Designing a nanobody against LP1G.18

The target is LP1G.18, a protein from Lysinibacillus, and the sequence used here may be one domain of it. The binding site is almost entirely helical and mixes hydrophobic side chains with charged ones.

Target sequence: MILVINEKESAVLALHLAIMRKSYKKLIKRDYKARRDVLMQSYDYLLEMVKEAVESENEVNEVHLDELDREVLCAVLSSYVDKLGEIDLNEEMIEQLQTMKELELRCKELMQCEHETA

Starting nanobody: QVQLQESGGGLVQAGGSLRLSCAVSGSFSSVFIMDWYRQAPGKQRELVASLILSLFPDYADSVKGRFTITRDNAKNTVYLQMNSLKPEDTAVYYCHAKTFFGLGDDGADQYWGQGTQVTVSS

Structure prediction before any mutation:
């Protein structure tokens, strides 16, 4: 599966994945070590690919996602969008939230396509 | 925000089957871990089954091979299929969710359903 992201989406996603990394790690710490490693590797893969997209000269970048990557990304985006909807946001954060909502919708659509082809 | 509503409990003969449902309203996609707990009268609440995302189920030894946890993203619902039921499975069953929380130090928010009674007669 391929997630296609532009420069703005890459910047917004990279920033918020970096901010959320500590909270994500804290959440998975309570699971078995083997599952923790795989879940952390998926998150760090996503973060690294999006950071590379920010550093690229391309207007659009493709990020390759396996099944775990898609589930991790979708859960993180949905959780973050939900939490931001609970607080008052300044104008800059409102625009970033809209970008994150659009990415969340795209991720949910990717998840539906994969699960419906069985 | 996430709200959980259990259904599917009832009275069943030993050896029978039930399927519990946990309907999730709000942000279903934000749920990272879905669990089923149960509590029998006079006992502590115990973990029965756990599912990380849609990928990694785990079970208490007492139910392994008899119970199956699954997640249906199209219906925003998590199921507990209970087969080969025993009188010892009699309890109130609770759905529990952990969401991923991106800001702050909490790690995750937790949500509980109100429970559904399962009674297994001999």
């Amino acid at each position: 599966m391929i997630l296609v992201i532009n420069e703005k989406e890459s910047a917004v996603l990279a920033l918020h994945l970096a901010i959320m990394r500590k909270s994500y790690k804290k959440l998975i710490k309570r699971d078995y070590k083997a599952r923790r490693d795989v879940l952390m590797q998926s998150y760090d893969y996503l973060l690294e690919m999006v950071k590379e997209a920010v550093e690229s000269e391309n207007e659009v970048n493709e990020v390759h996602l396996d099944e775990l990557d898609r589930e991790v990304l979708c859960a993180v985006l949905s959780s973050y969008v939900d939490k931001l909807g609970e607080i008052d946001l300044n104008e800059e954060m409102i625009e970033q939230l809209q970008t994150m909502k659009e990415l969340e919708l795209r991720c949910k659509e990717l998840m539906q396509c994969e699960h419906e082809t069985a | 925000q996430v709200q959980l509503q259990e259904s599917g409990g009832g009275l069943v003969q030993a050896g029978g089957s039930l399927r519990l449902s946990c309907a999730v309203s709000g942000s279903f996609s934000s749920v990272f871990i879905m669990d089923w707990y149960r509590q029998a009268p006079g006992k502590q609440r115990e973990l029965v089954a756990s599912l990380i995302l849609s990928l990694f189920p785990d079970y208490a030894d007492s139910v392994k091979g008899r119970f199956t946890i699954t997640r249906d993203n199209a219906k925003n619902t998590v199921y507990l299929q209970m087969n080969s039921l025993k009188p010892e499975d009699t309890a109130v069953y609770y759905c529990h969710a952990k969401t991923f929380f991106g800001l702050g130090d909490d790690g995750a928010d937790q949500y509980w359903g109100q429970g559904t009674q399962v009674t297994v007669s001999s």

All structures and binding effects here come from computer prediction, not from experiment. Residues are numbered sequentially along each chain, without antibody numbering. Every change is made in the binder, mostly within its loops CDR1, CDR2 and CDR3. Each candidate is built from, and compared with, the best design so far, called the incumbent.

1. What happens when Leu55 in CDR2 is changed to Pro? The calculation disfavors this candidate. Leucine rests against the target's Glu67, Leu68 and Glu71, whereas proline only grazes the latter two. Its short, closed ring probably cannot cover this patch, and a new salt bridge from binder Asp105 to target Lys22 does not compensate.

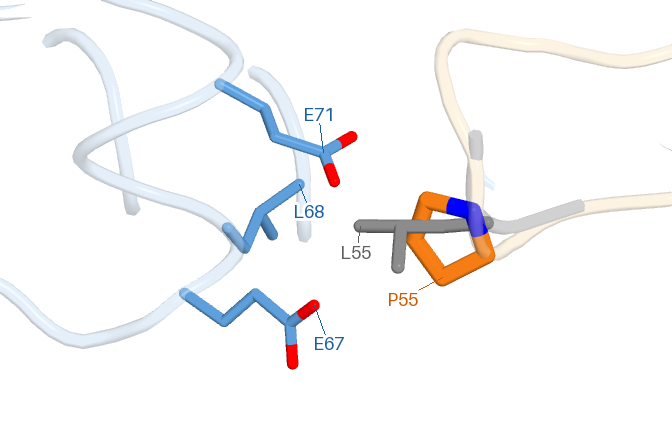
Leu55 to Pro beside target Glu67, Leu68 and Glu71, with the old side chain gray, the new one orange and target residues blue. In every panel, a dashed line is a polar contact in that particular model; the description keeps to bonds found in a majority of the models.

2. How do Ser29 to Phe in CDR1 and Ala108 to Thr in CDR3 fare together? They are predicted to stabilize the complex, and both enter the incumbent. Serine scarcely reaches the target, while phenylalanine lies against its Cys74, Lys108, Met111 and Gln112. Threonine firms up a faint contact with target Leu27. Both plausibly bury more surface, but this candidate cannot divide the credit.

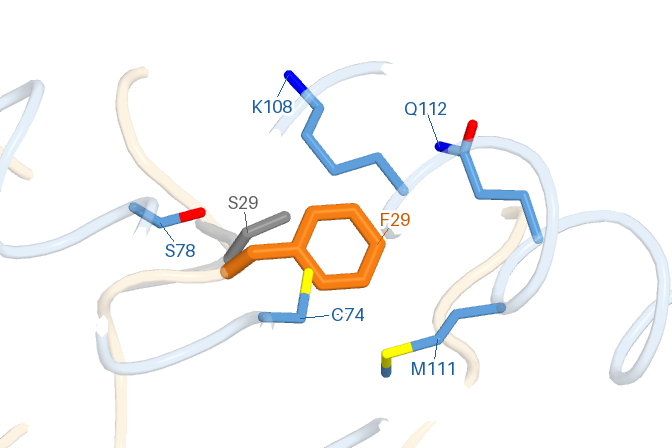
Ser29 to Phe, with target Cys74, Ser78, Lys108, Met111 and Gln112.

3. Does Gln110 to Glu in CDR3 make a difference? The calculation is essentially indifferent, so the incumbent stays. Neither side chain holds a steady contact with the target, leaving the added charge without a lasting partner. Elsewhere, binder Ile52 picks up target Arg35.

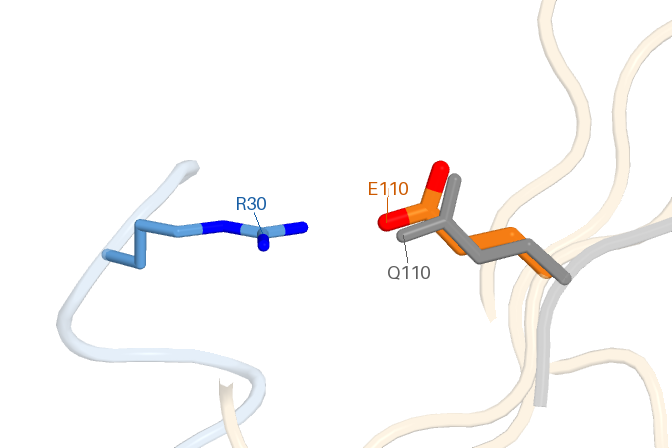
Gln110 to Glu, with target Arg30.

4. What comes of Ser30 to Ile in CDR1 with Phe100 to His in CDR3? The pair is predicted to destabilize the complex. Position 30 trades the target's Ser78 and Ser79 for Ala75 and Met111. Histidine keeps phenylalanine's contacts with target Ser23, Tyr24, Leu27 and Val76 but loses Met20. Neighboring CDR1 residues also make new contacts, so either the shifted loop or the more polar ring could be responsible.

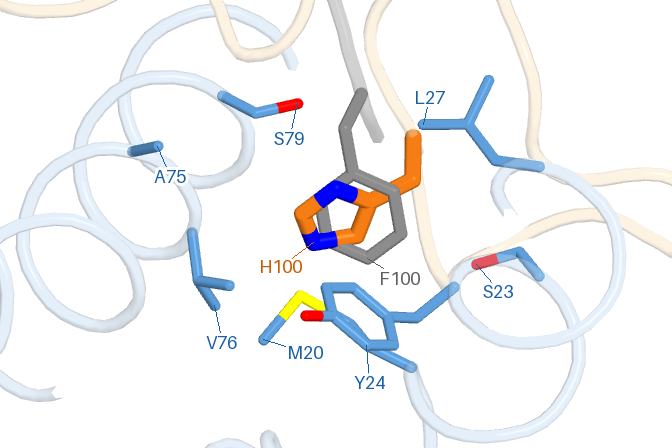
Phe100 to His, with target Met20, Ser23, Tyr24, Leu27, Val76 and Ser79.

5. How does the model respond to Ser27 to Leu in CDR1 plus Ser54 to Ala in CDR2? It strongly disfavors them. Position 27 still touches target Asp82, although binder Gln1 loses its hydrogen bond there. Ser54 bonds to target Glu71 through both backbone and side chain, and alanine barely meets that residue. Losing the hydroxyl is a plausible cost, but so is placing leucine beside an acid.

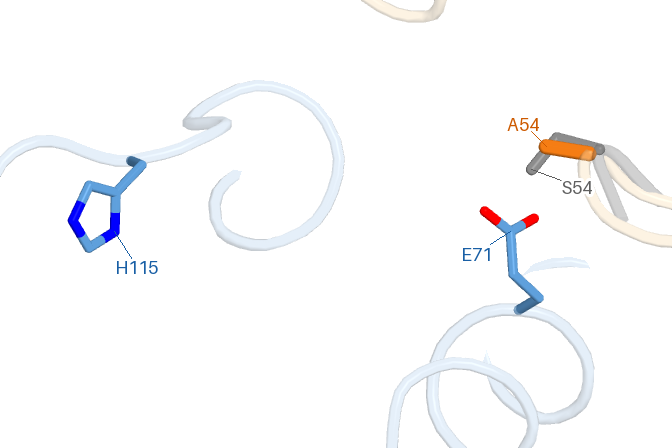
Ser54 to Ala, with target Glu71 and His115.

6. What about Ile33 to Arg in CDR1 with Leu53 to His in CDR2? A large destabilization is predicted. Arginine gives up isoleucine's packing on target Leu27 and only brushes Asp31, while histidine retains leucine's neighbors, target Glu71 and Val72. Binder Phe32 also loses target Tyr24 and Ala75, and binder Leu55 loses Glu71. These polar replacements may unsettle the surrounding packing.

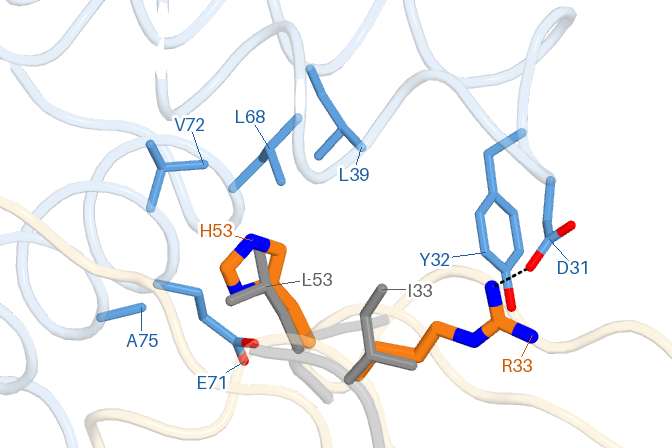
Leu53 to His and Ile33 to Arg, with target Asp31, Leu39, Glu71 and Val72.

7. What does Phe100 to Thr do alone? Predicted stability is about unchanged, and the incumbent stays. Phenylalanine spans the target's Met20, Ser23, Tyr24, Leu27, Val76 and Ser79. Threonine keeps only Leu27 and a hydrogen bond to Ser79, but binder Phe101 now reaches Met20. That bond and the neighbor's help may offset the missing ring.

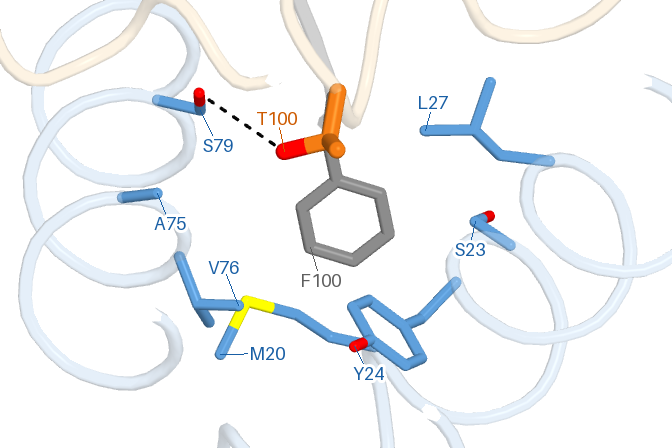
Phe100 to Thr, with target Met20, Ser23, Tyr24, Leu27, Val76 and Ser79.

8. What follows from Phe29 to Ala with Gly104 to Tyr in CDR3? The calculation disfavors the combination. Alanine only skims the patch around target Cys74 and Lys108 and misses Met111 and Gln112. Tyrosine finds target Leu84 and Ile87, where glycine had no steady contact. New packing in one loop apparently fails to repay the loss in another, though tyrosine could carry its own cost.

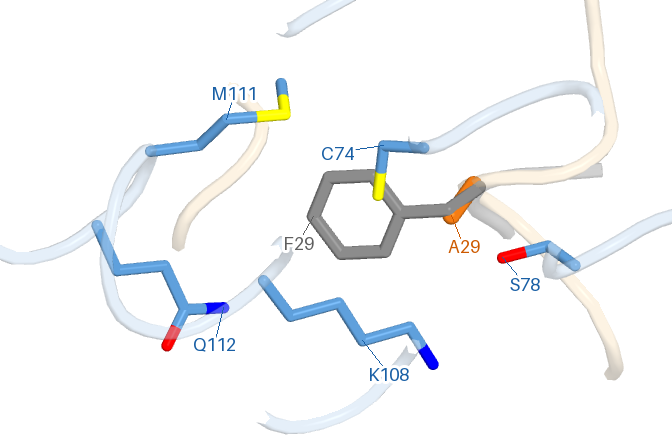
Phe29 to Ala, with target Cys74, Ser78, Lys108, Met111 and Gln112.

9. And if Phe29 to Ala comes with Ser30 to Gly? This candidate is predicted to destabilize the complex too. Alanine again leaves the ring's patch mostly uncovered, and glycine replaces serine's packing on target Ser78 and Ser79 with a backbone hydrogen bond to Ser79. The change shared with the previous candidate points toward the missing phenylalanine.

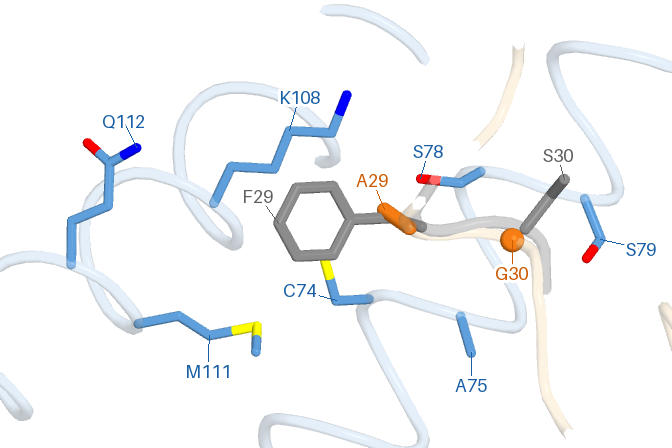
Phe29 to Ala and Ser30 to Gly, with target Cys74, Ser78, Ser79, Lys108 and Met111.

10. How does Phe101 to Asn in CDR3 fare? It is favored by the calculation and joins the incumbent. Both side chains lie against target Lys83. The differences appear elsewhere: binder Asp106 and Thr108 gain hydrogen bonds to target Arg30, while binder Leu53 loses Val72. A small, neutral, polar residue may let CDR3 settle more comfortably.

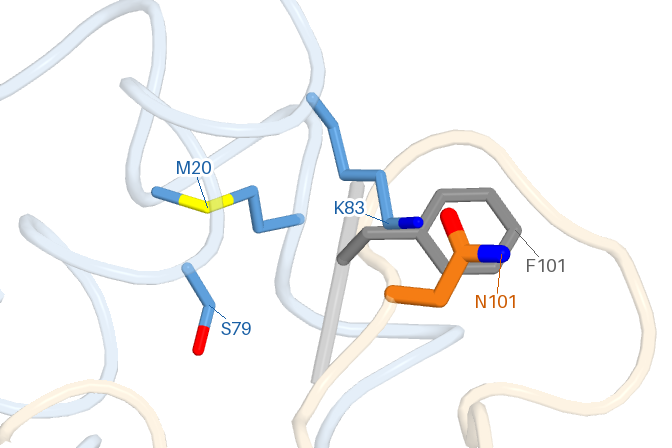
Phe101 to Asn, with target Met20, Ser79 and Lys83.

11. What is the effect of Ser30 to Met? The calculation finds little difference, and serine is retained. Methionine moves from the target's Ser78 and Ser79 onto Glu71, Cys74 and Ala75, with its backbone bonding to Ser78. Binder Phe28 gains contacts, but CDR3 loses hydrogen bonds to target Lys26 and Arg30, so gains and losses may cancel.

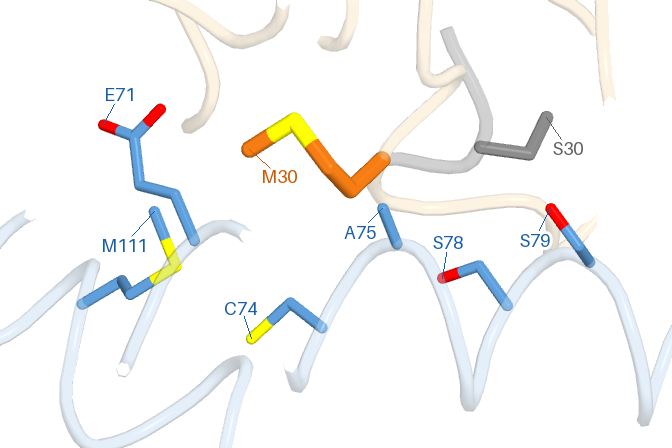
Ser30 to Met, with target Glu71, Cys74, Ala75, Ser78 and Ser79.

12. What happens with Leu55 to Tyr and Asn101 to Glu? Together they are disfavored by the calculation. Tyrosine keeps leucine's packing and adds hydrogen bonds to target Glu67, while glutamate adds a salt bridge to target Lys83. These contacts do not explain the result. In general, polar groups must shed water to pair up, so extra bonds need not bring a net gain.

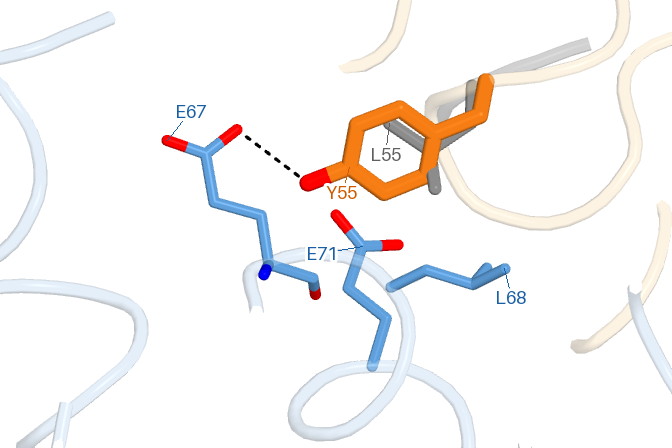
Leu55 to Tyr, with target Glu67, Leu68 and Glu71.

13. What results from Ile52 to Val in CDR2 with Gln110 to Glu? The pair is predicted to stabilize the complex, and both changes are carried forward. Valine keeps target Leu39 but lets go of target Tyr32, and binder Thr108 loses its bond to Arg30. Glu110 still has no steady partner. Its earlier neutral result hints that valine matters more, although the contacts reveal no clear reason.

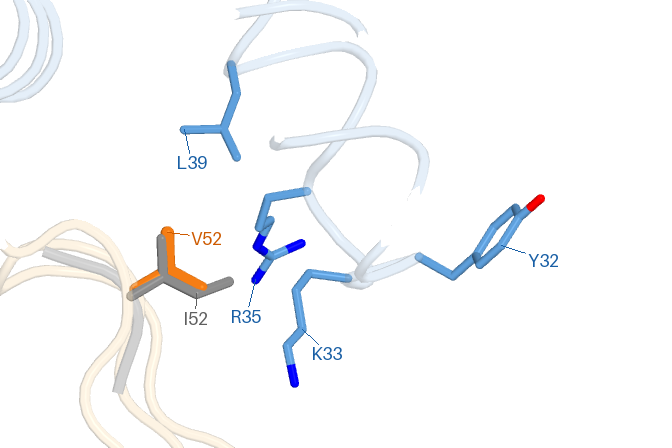
Ile52 to Val, with target Tyr32, Lys33, Arg35 and Leu39.

14. How do Phe29 to Leu and Phe32 to Tyr, both in CDR1, compare? The calculation strongly disfavors them. Leucine holds target Cys74 and Lys108 but loses Met111. Tyrosine gains a hydrogen bond to target Tyr24 yet loses Leu39, and binder Gly102 loses its backbone bonds to target Ser23 and Ser79. Shorter reach at 29, a hydroxyl in hydrophobic surroundings at 32, or both could be the cause.

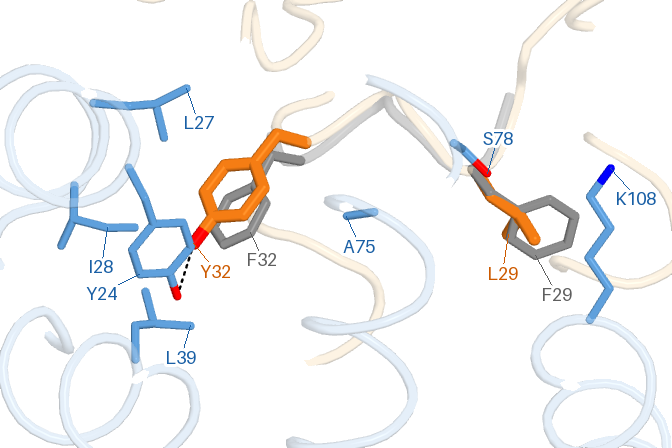
Phe32 to Tyr and Phe29 to Leu, with target Tyr24, Leu27, Ile28, Leu39, Ala75 and Lys108.

15. What about Ser30 to Tyr with Leu103 to Ser in CDR3? They are predicted to destabilize the complex greatly. Tyrosine bonds to target Glu71 and covers Cys74, Ala75 and Met111, but binder Phe29 loses Met111, suggesting competition for space. Serine largely abandons leucine's packing on target Lys83 and Leu84, and the flanking binder glycines lose backbone bonds. Either change could account for the drop.

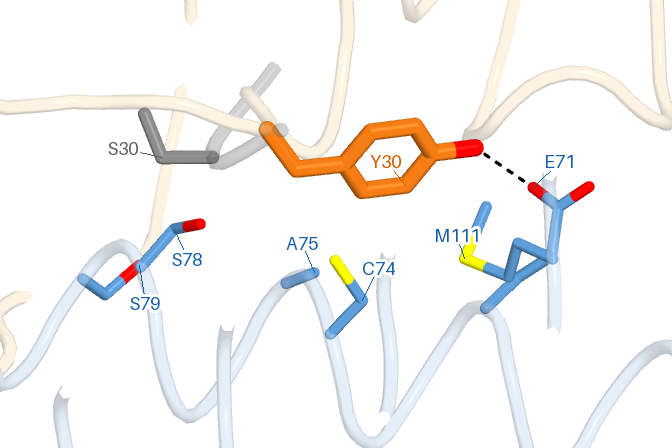
Ser30 to Tyr, with target Glu71, Cys74, Ala75, Ser78 and Met111.

16. What does Phe100 to Gly do? It is heavily disfavored by the calculation. The backbone bond to target Ser79 survives, but all the side-chain packing disappears, and binder Gly102 and Asp105 lose their hydrogen bonds to the target. Since threonine is tolerated in an earlier incumbent, the problem may be less the missing ring than the lack of any side chain to steady CDR3.

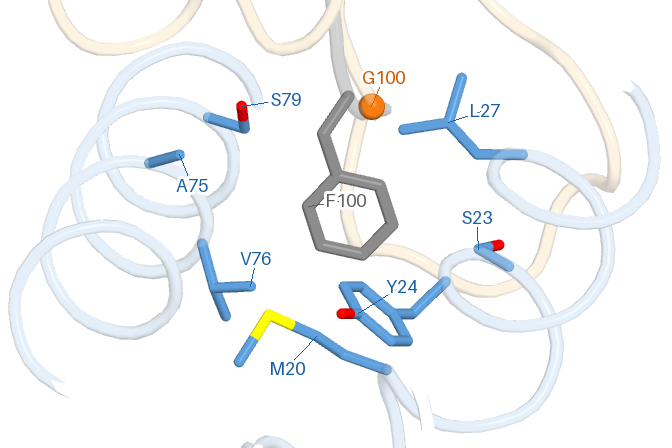
Phe100 to Gly, with target Met20, Ser23, Tyr24, Leu27, Val76 and Ser79.

17. What happens when Phe29 is changed to Ser on its own? The model predicts a large destabilization. Firm packing on target Cys74, Lys108 and Met111 dwindles to glancing contact, and small gains at binder Ser30 and Thr108 do not make up for it. This single change isolates the value of Phe29 and supports a role for it in the second candidate's improvement.

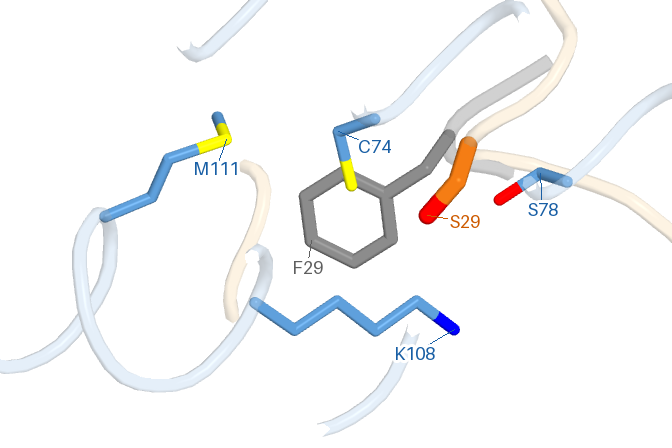
Phe29 to Ser, with target Cys74, Ser78, Lys108 and Met111.

18. How do Ile33 to Leu and Leu53 to Thr fare? The calculation strongly disfavors this candidate. Leucine at 33 reaches target Leu27, where isoleucine now only grazes Asp31, and position 53 stays against target Glu71. However, binder Leu55 loses Glu71 and binder Gly102 loses its backbone bonds. The changed residues' own contacts explain little, so altered loop support is a possibility.

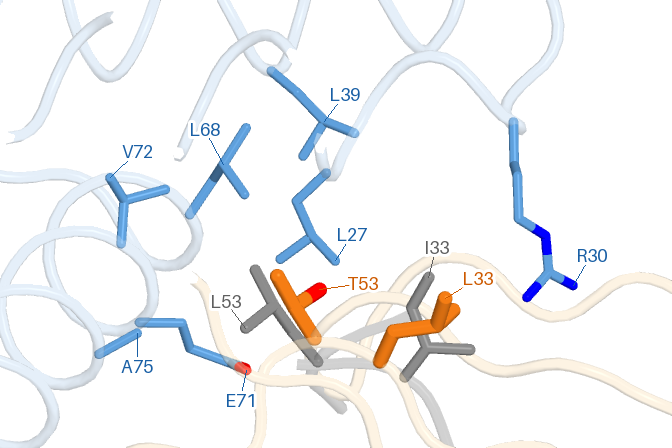
Leu53 to Thr and Ile33 to Leu, with target Leu27, Leu39, Glu71 and Val72.

The best design overall is candidate 13, which carries Ser29 to Phe, Ile52 to Val, Phe101 to Asn, Ala108 to Thr and Gln110 to Glu. The calculation strongly favors it over the start and is confident in its interface.

Final nanobody: QVQLQESGGGLVQAGGSLRLSCAVSGSFFSVFIMDWYRQAPGKQRELVASLVLSLFPDYADSVKGRFTITRDNAKNTVYLQMNSLKPEDTAVYYCHAKTFNGLGDDGTDEYWGQGTQVTVSS

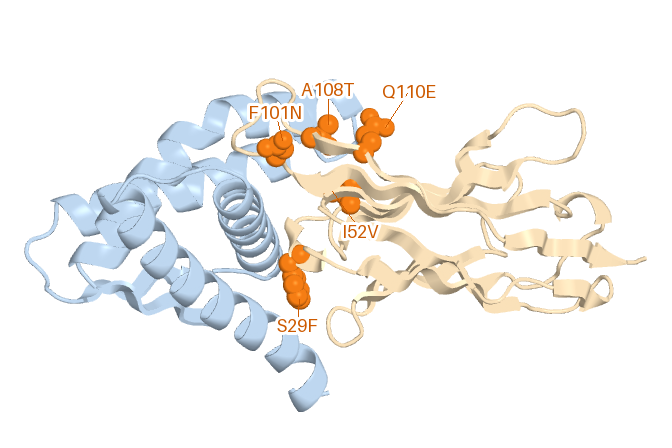
The whole final complex, with the target pale blue, the binder pale orange and side chains that differ from the start as orange spheres.

What does this target want from a binder? In CDR1, the predictions favor a large hydrophobic ring at 29, covering target Cys74, Lys108 and Met111. They also favor keeping Phe32 against target Tyr24, Leu27, Ile28, Leu39 and Ala75. Serine suffices at binder position 30.

In CDR2, the favored arrangement has Val52 on target Leu39, Ser54 hydrogen-bonded to Glu71, and leucines at 53 and 55 packed along the same stretch of helix. In CDR3, it has a side chain at 100 that reaches target Leu27, neutral Asn101 beside Lys83, and Leu103 on Lys83 and Leu84. Phenylalanine covers the most at 100, though threonine is tolerated in one setting. Binder Gly102, Gly104 and Asp105 add backbone hydrogen bonds, while Lys98 and Asp109 form salt bridges with target Asp31 and Lys83, respectively.

The predictions argue most clearly against small residues at 29, glycine at 100 and proline at 55. They also discourage changing Phe32, Ile33, Leu53, Ser54 or Leu103, although that evidence comes only from paired changes. Extra hydrogen bonds or salt bridges do not by themselves make a candidate more favored.